# Mutating a nanobody against a DUF559 protein

The target is a DUF559 domain-containing protein from Asticcacaulis.

Target sequence: MRPQIKLPLARKLRREMTPPEVMIWSRLKGAPNSELRFRRQHPVGPYVLDFYCAKARLAIEIDGQIHGLAVVAHKDEQRDTWLRSQGIDVIRINAADVMADADAVAGIIWDSASARLQR

Starting nanobody, numbered sequentially along the chain: QVQLQESGGGLVQAGGSLRLSCTYSGQTYNIQILGWFRQAPGKERETVATILVAGGRTQYADAVKGRFTISRDNAKDTVYLEMNSLKPEDTAVYYCASGRTISFGGDYDNWGQGTQVTVSS

Every structure and outcome here is a computed prediction, untested by experiment.

## Mutant 1

Can the Tyr29 to Leu mutant out-bind the starting design, our baseline? No, the prediction is a tie. In the binder's CDR1 loop, tyrosine rests against target Arg84, which the smaller leucine only grazes. That packing seems to add little, and Tyr29 stays.

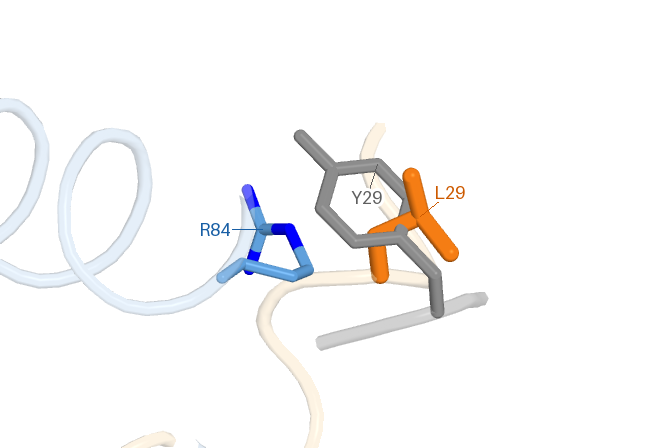
Tyr29 to Leu beside target Arg84, with the old side chain gray, the new one orange and the target residue blue. Here and below, any dashes link polar atoms that lie close in one sampled model; the text counts only contacts that most of the models share.

## Mutant 2

Does combining Ala54 to Asp, Arg100 to Gln and Ser103 to Thr outperform the baseline at binding? Yes, it is predicted to, and it becomes the new baseline.

In CDR2, Ala54 hardly reaches target Ala115, whereas aspartate forms a hydrogen bond to Ser112 and a salt bridge to Arg116 on the same helix. In CDR3, Arg100 pairs with target Asp80 but sits near the like charge of target Arg92. Neutral glutamine gives up both and leans on target Lys75. Thr103 keeps serine's hydrogen bond to target Asp97 and adds packing against target Asn94. Better charge matching is a plausible explanation, though no mutation is tested alone.

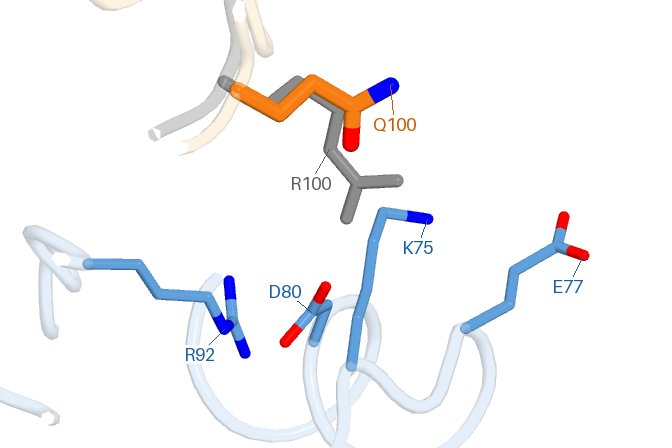
Arg100 to Gln among target Lys75, Glu77, Asp80 and Arg92.

## Mutant 3

Does Ile102 to Leu make a better or a worse binder? A far worse one, by prediction. In the baseline, this CDR3 residue touches target Ile93, and its backbone hydrogen-bonds to the backbone of Arg92 and Asn94 on a target strand. With leucine, the binder has no reliable placement. Isoleucine branches close to the backbone and favors an extended conformation, which may support that pairing.

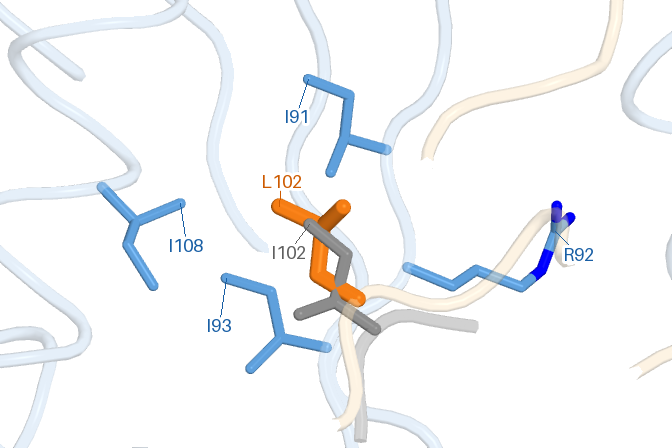
Ile102 to Leu beside target Ile91, Arg92, Ile93 and Ile108.

## Mutant 4

Can Asp54 to Asn with Thr101 to Asn out-bind the baseline? No, it is predicted to fall short. Asn54 touches target Ile91 but loses aspartate's bonds to target Ser112 and Arg116. In CDR3, Thr101 lies across target Arg92, Ile93 and Asn94, while asparagine keeps the first, loses the second and hydrogen-bonds to the third. The missing charge or the reduced packing could be responsible.

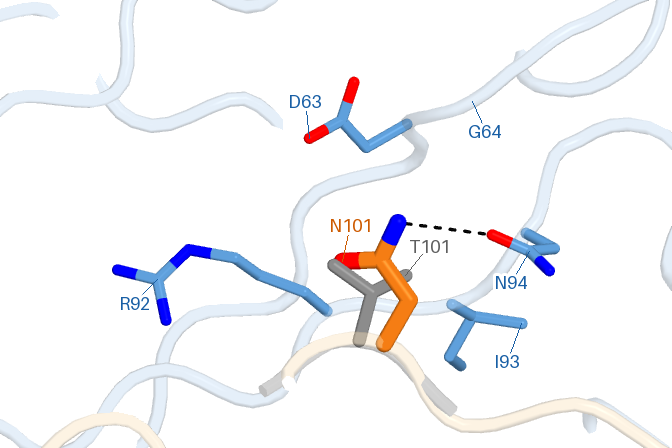
Thr101 to Asn near target Asp63, Arg92, Ile93 and Asn94.

## Mutant 5

Do Gln32 to Glu, Asp54 to Leu and Thr103 to Ser together outperform the baseline? No, predicted binding is far worse. In CDR1, Glu32 loses glutamine's hydrogen bonds to the target backbone at Val90 and Arg92. Leu54 lies against target Ala115 and Arg116 but cannot form a salt bridge, while Ser103 keeps threonine's contacts. Suspicion therefore falls on the charge removed at 54 or added at 32.

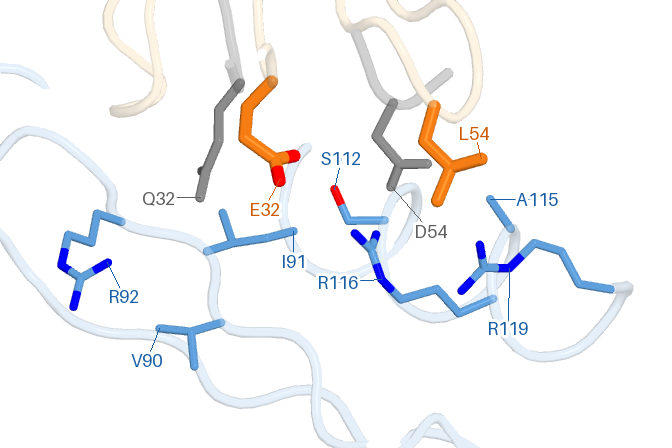
Asp54 to Leu and Gln32 to Glu with target Val90, Arg92, Ser112 and Arg116.

## Mutant 6

Is the binder better or worse with Ile102 to Asp? It is predicted to be far worse. The baseline's backbone pairing and contact with target Ile93 give way to an uncertain complex. A carboxylate is costly to shield from water, so it probably suits this hydrophobic spot poorly.

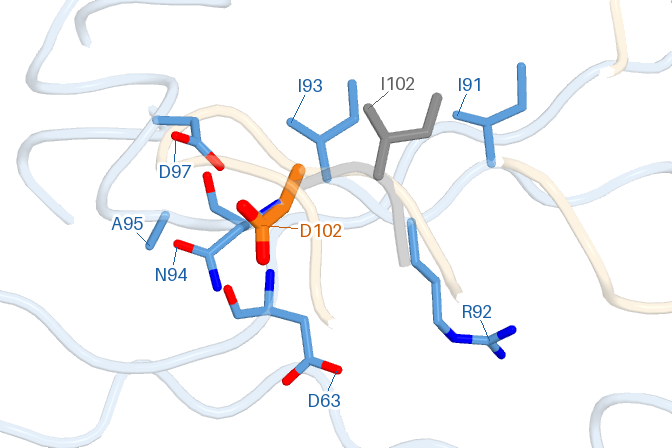
Ile102 to Asp, overlaid on the baseline pose, near target Ile91, Arg92, Ile93 and Asn94.

## Mutant 7

Can Arg57 to His plus Gly105 to Phe out-bind the baseline? No, they tie in the prediction, and neither mutation is kept. In CDR2, His57 still touches target Ile108 but loses arginine's salt bridge to target Asp111. In CDR3, Phe105 adds packing against target Asp97 and Ala100, while its neighbor Phe104 loses packing against target Asp97 and Ile108. Gains and losses may cancel.

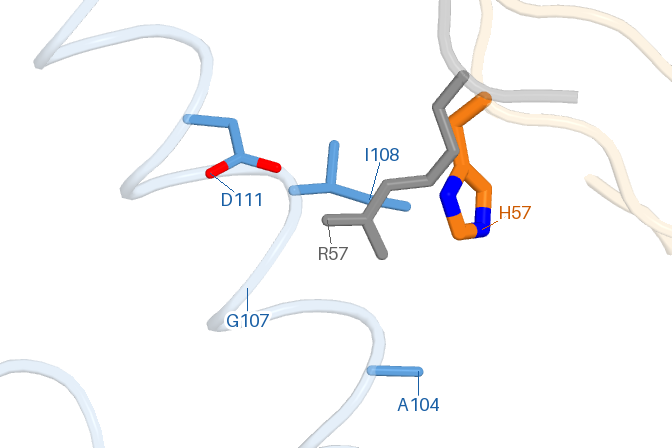
Arg57 to His beside target Gly107, Ile108 and Asp111.

## Mutant 8

Does a mutant with Gln32 to Val, Gln100 to Asp and Thr101 to Gln outperform the baseline? No, it is predicted to underperform badly. No dependable complex emerges, so only the old contacts offer clues. Valine cannot make Gln32's hydrogen bonds, and a longer side chain may fit poorly where Thr101 meets the target strand. Aspartate might suit target Lys75, but its own effect is unknown.

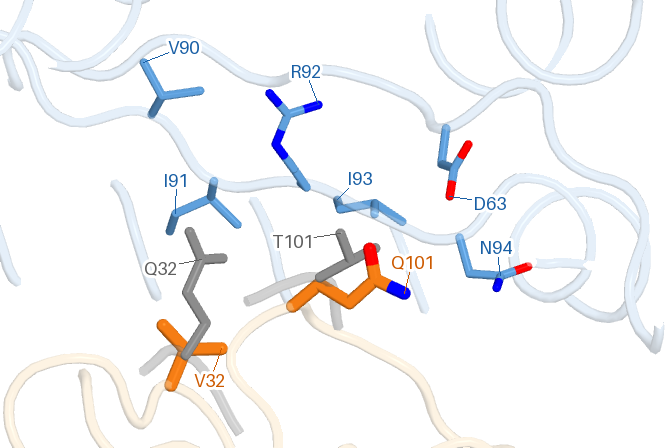
Thr101 to Gln and Gln32 to Val along target Val90 through Asn94.

## Mutant 9

Do Leu52 to Trp, Thr101 to Trp and Phe104 to Asp give a better or a worse binder? A much worse one is expected, with no clear docking position. In the baseline, Leu52 of CDR2 and Phe104 both touch target Ile108, and Thr101 lies on the strand. Two tryptophans may crowd these sites, while aspartate would put a negative charge near target Asp97.

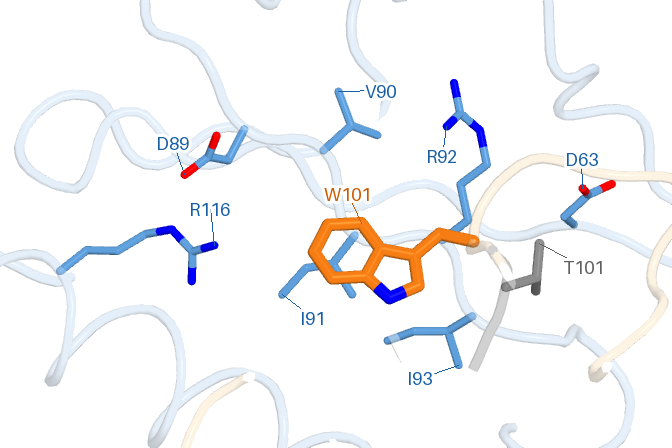
Thr101 to Trp, overlaid on the baseline pose, near target Ile91, Arg92 and Ile93.

## Mutant 10

Can Gln32 to Asn with Thr103 to Arg out-bind the baseline? Yes, the prediction says it can, and both mutations join the baseline.

The contacts do not readily explain why. The shorter Asn32 loses the hydrogen bonds to target Val90 and Arg92. Arg103 stays against target Asn94 but drops threonine's hydrogen bond to target Asp97. Elsewhere, binder Asp54, Arg57 and Ile102 gain packing against target Ala115, Gly107 and Ile91, respectively, while Phe104 loses some. Arginine might benefit from Asp97's nearby negative charge, although no salt bridge appears.

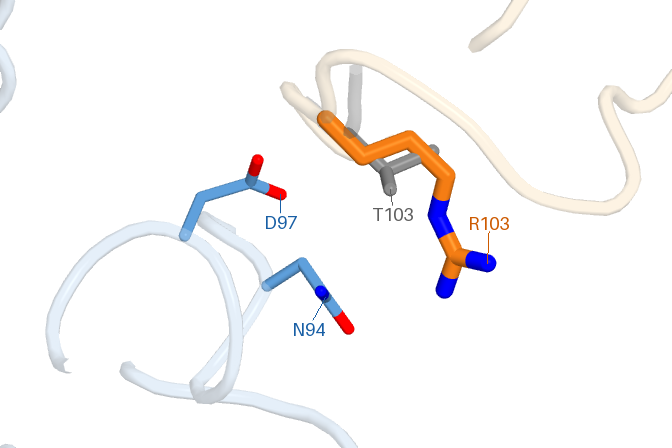
Thr103 to Arg beside target Asn94 and Asp97.

## Mutant 11

Does Gly55 to Arg outperform the baseline at binding? No, it underperforms in the prediction. This CDR2 glycine only brushes target Asp111, whereas arginine lies against target Asp111, Ser114 and Ala115. The added contact does not explain the decline. Perhaps the loop needs glycine's backbone freedom next to Asp54.

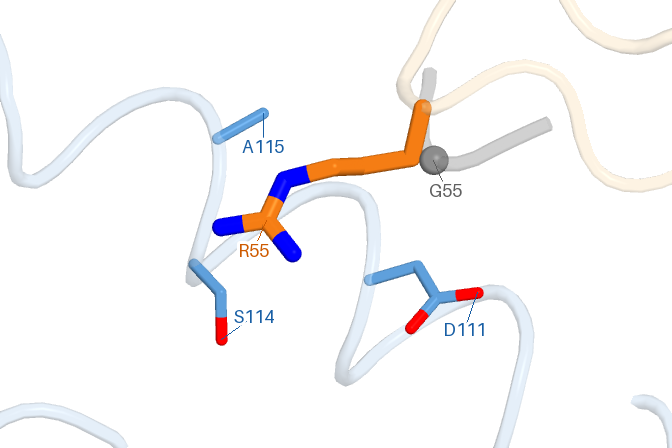
Gly55 to Arg with target Asp111, Ser114 and Ala115.

## Mutant 12

Is the binder better or worse with Asn30 to Leu, Thr101 to Lys and Phe104 to Trp? Far worse, according to the prediction, and its placement is uncertain. Asn30 in CDR1 has only a faint contact with target Arg84 to lose. Lys101 would bring a positive charge toward target Arg92, and tryptophan could disturb Phe104's backbone hydrogen bond to target Asp97. Their effects cannot be separated.

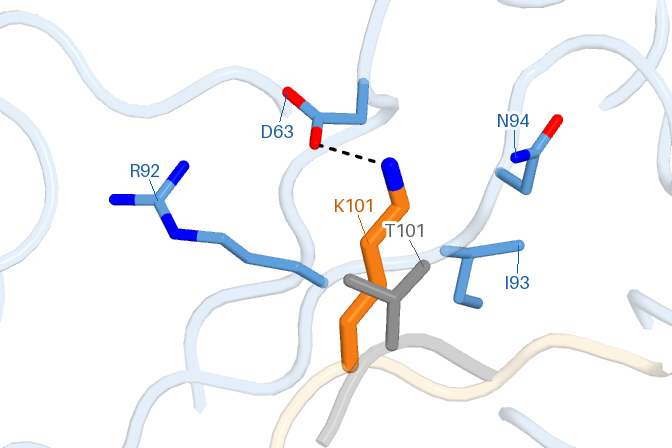
Thr101 to Lys near target Asp63, Arg92, Ile93 and Asn94.

## Mutant 13

Can Thr101 to Leu, Ile102 to Trp and Arg103 to Tyr together out-bind the baseline? No, predicted binding falls far short, without a trustworthy pose. The three baseline residues cover the target strand from Ile91 to Asn94. Replacing both beta-branched side chains with differently shaped, larger ones may prevent the backbones from pairing.

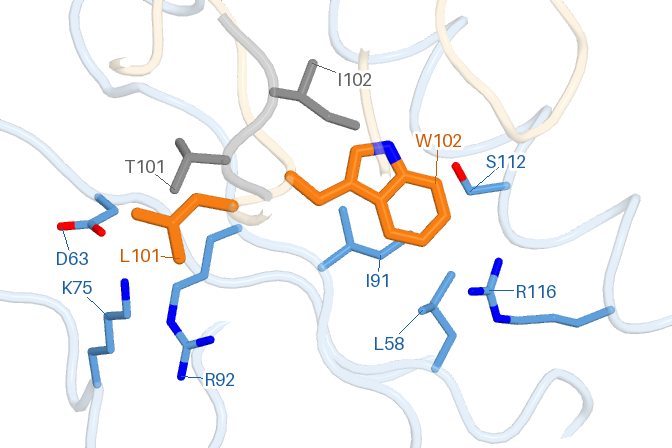
Ile102 to Trp and Thr101 to Leu, overlaid on the baseline pose, near target Asp63, Ile91 and Arg92.

## Mutant 14

Does combining Thr101 to Trp, Ile102 to His and Phe104 to Asp outperform the baseline? No, it is expected to bind far less well, and no convincing complex forms. This stretch normally holds the target strand and target Asp97. Bulk at 101, a polar ring at 102 and a negative charge at 104 could each disrupt that hold.

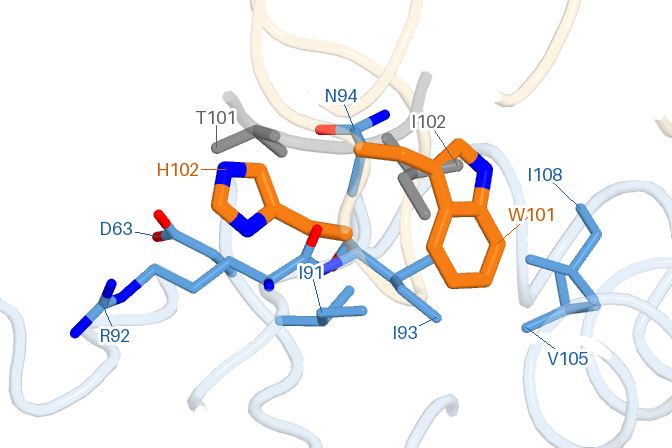
Ile102 to His and Thr101 to Trp, overlaid on the baseline pose, near target Ile91 through Asn94 and Ile108.

## Mutant 15

Do Val53 to Arg and Gly105 to Ser make a better or a worse binder? Neither, as predicted binding stays comparable and the baseline stands. Val53 in CDR2 has no lasting target contact, while arginine approaches the like charge of target Arg116. Position 105 makes no steady contact as either glycine or serine.

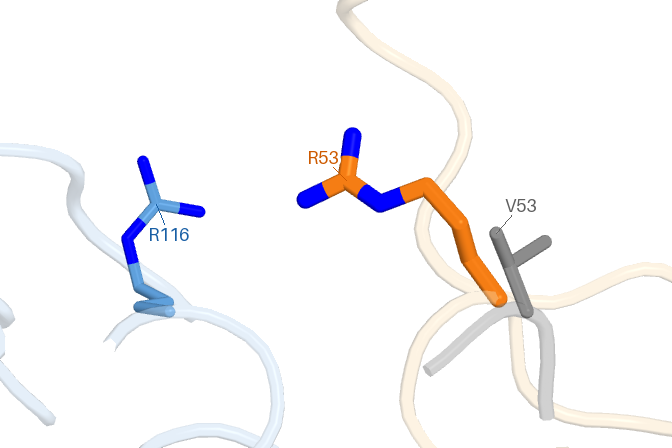
Val53 to Arg beside target Arg116.

## Mutant 16

Can a mutant with Asn32 to Phe, Arg57 to Glu and Phe104 to Tyr out-bind the baseline? No, it is predicted to fall far short and cannot be placed reliably. Arg57 lies against target Gly107 and Ile108 and pairs with target Asp111, so glutamate would likely turn attraction into repulsion. The added bulk at 32 and 104 may also contribute.

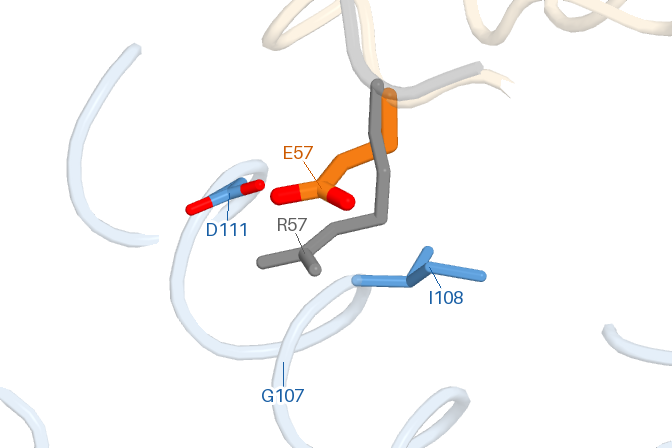
Arg57 to Glu, overlaid on the baseline pose, with target Gly107, Ile108 and Asp111.

## Mutant 17

Does Asn30 to Ser with Asp54 to Tyr outperform the baseline? No, computed binding is much worse. Ser30 loses a glancing contact with target Arg84. Tyr54 rests against target Ser112 and Arg116 without aspartate's salt bridge, the likelier cause of the drop. New hydrogen bonds from binder Asn32 and Gln100 do not compensate.

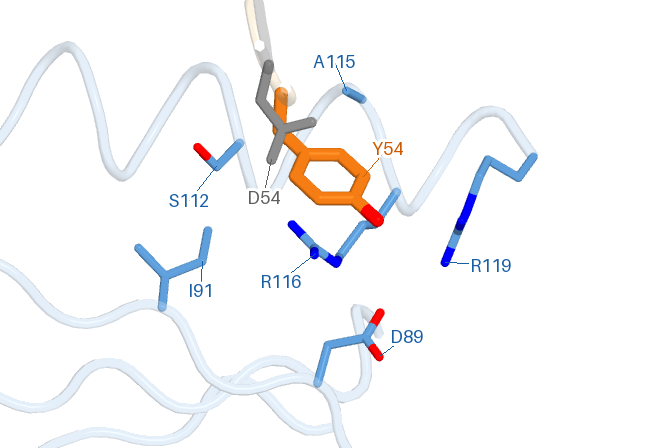
Asp54 to Tyr among target Ile91, Ser112, Ala115 and Arg116.

## Mutant 18

Does Gly105 to Ser alone make a better or a worse binder? A better one, by prediction, and it becomes the baseline. Neither residue touches the target consistently, so direct contacts offer no explanation. Serine is less flexible than glycine and may steady CDR3. The same mutation only ties in mutant 15, suggesting that Arg53 cancels its benefit, perhaps by repelling target Arg116.

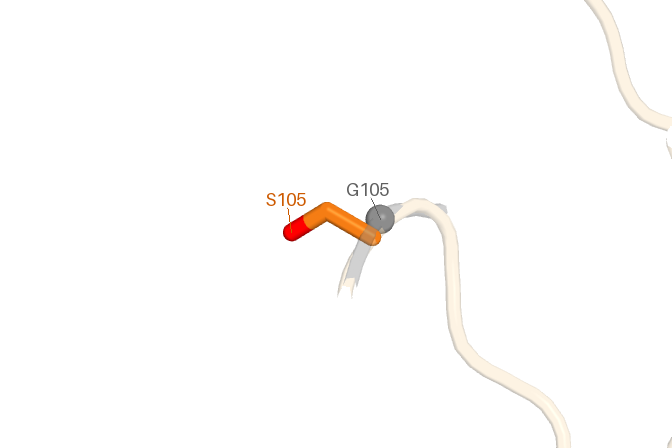
Gly105 to Ser, with no target residue close enough to draw.

## Mutant 19

Can Asp54 to Ser, Ile102 to Ser and Arg103 to Glu together out-bind the baseline? No, the prediction is far worse, with no settled binding pose. Ser54 cannot form the salt bridge to target Arg116, Ser102 offers little hydrophobic surface to target Ile91 and Ile93, and Glu103 could repel target Asp97. Any of these may matter.

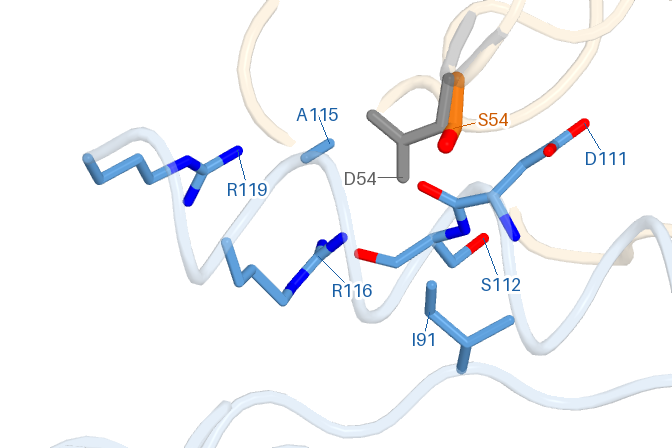
Asp54 to Ser, overlaid on the baseline pose, near target Ser112, Ala115 and Arg116.

## What this target wants

The best design is mutant 18, predicted to bind far better than the starting nanobody, with a confidently modelled interface. It carries Gln32 to Asn, Ala54 to Asp, Arg100 to Gln, Ser103 to Arg and Gly105 to Ser.

Final sequence: QVQLQESGGGLVQAGGSLRLSCTYSGQTYNINILGWFRQAPGKERETVATILVDGGRTQYADAVKGRFTISRDNAKDTVYLEMNSLKPEDTAVYYCASGQTIRFSGDYDNWGQGTQVTVSS

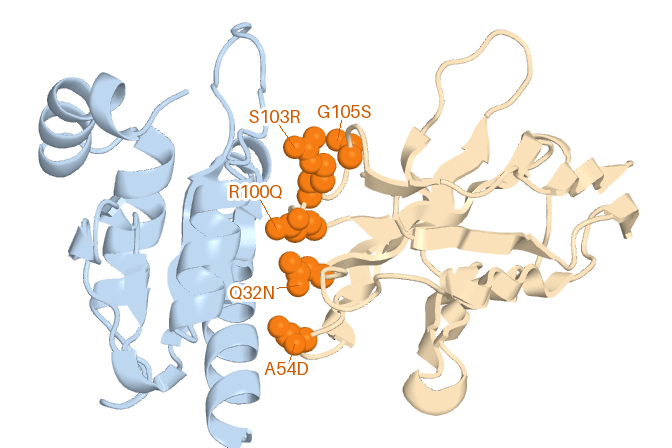
The final complex, with the target pale blue, the binder pale orange and side chains that differ from the start as orange spheres.

The predictions favor a CDR3 that pairs with the target strand from Ile91 to Asn94. Binder Ile102 is the clearest requirement, since even leucine does far worse. Compact Thr101 also appears preferred, though it is only ever changed alongside other residues. Around them, Gln100 hydrogen-bonds to target Lys75, Arg103 rests on target Asn94, and Phe104 makes a backbone hydrogen bond to target Asp97. Serine is favored over glycine at 105.

In CDR2, the predictions favor charges that complement the target helix: Asp54 opposite target Arg116 and, less decisively, Arg57 opposite target Asp111, with hydrophobic Leu52 against target Ile108. Every mutant that replaces Asp54 does worse, although each has other mutations too. The predictions argue against arginine at 53 or 55, and against combinations that put bulk at 101 or 102 or acidic residues at 57, 103 or 104.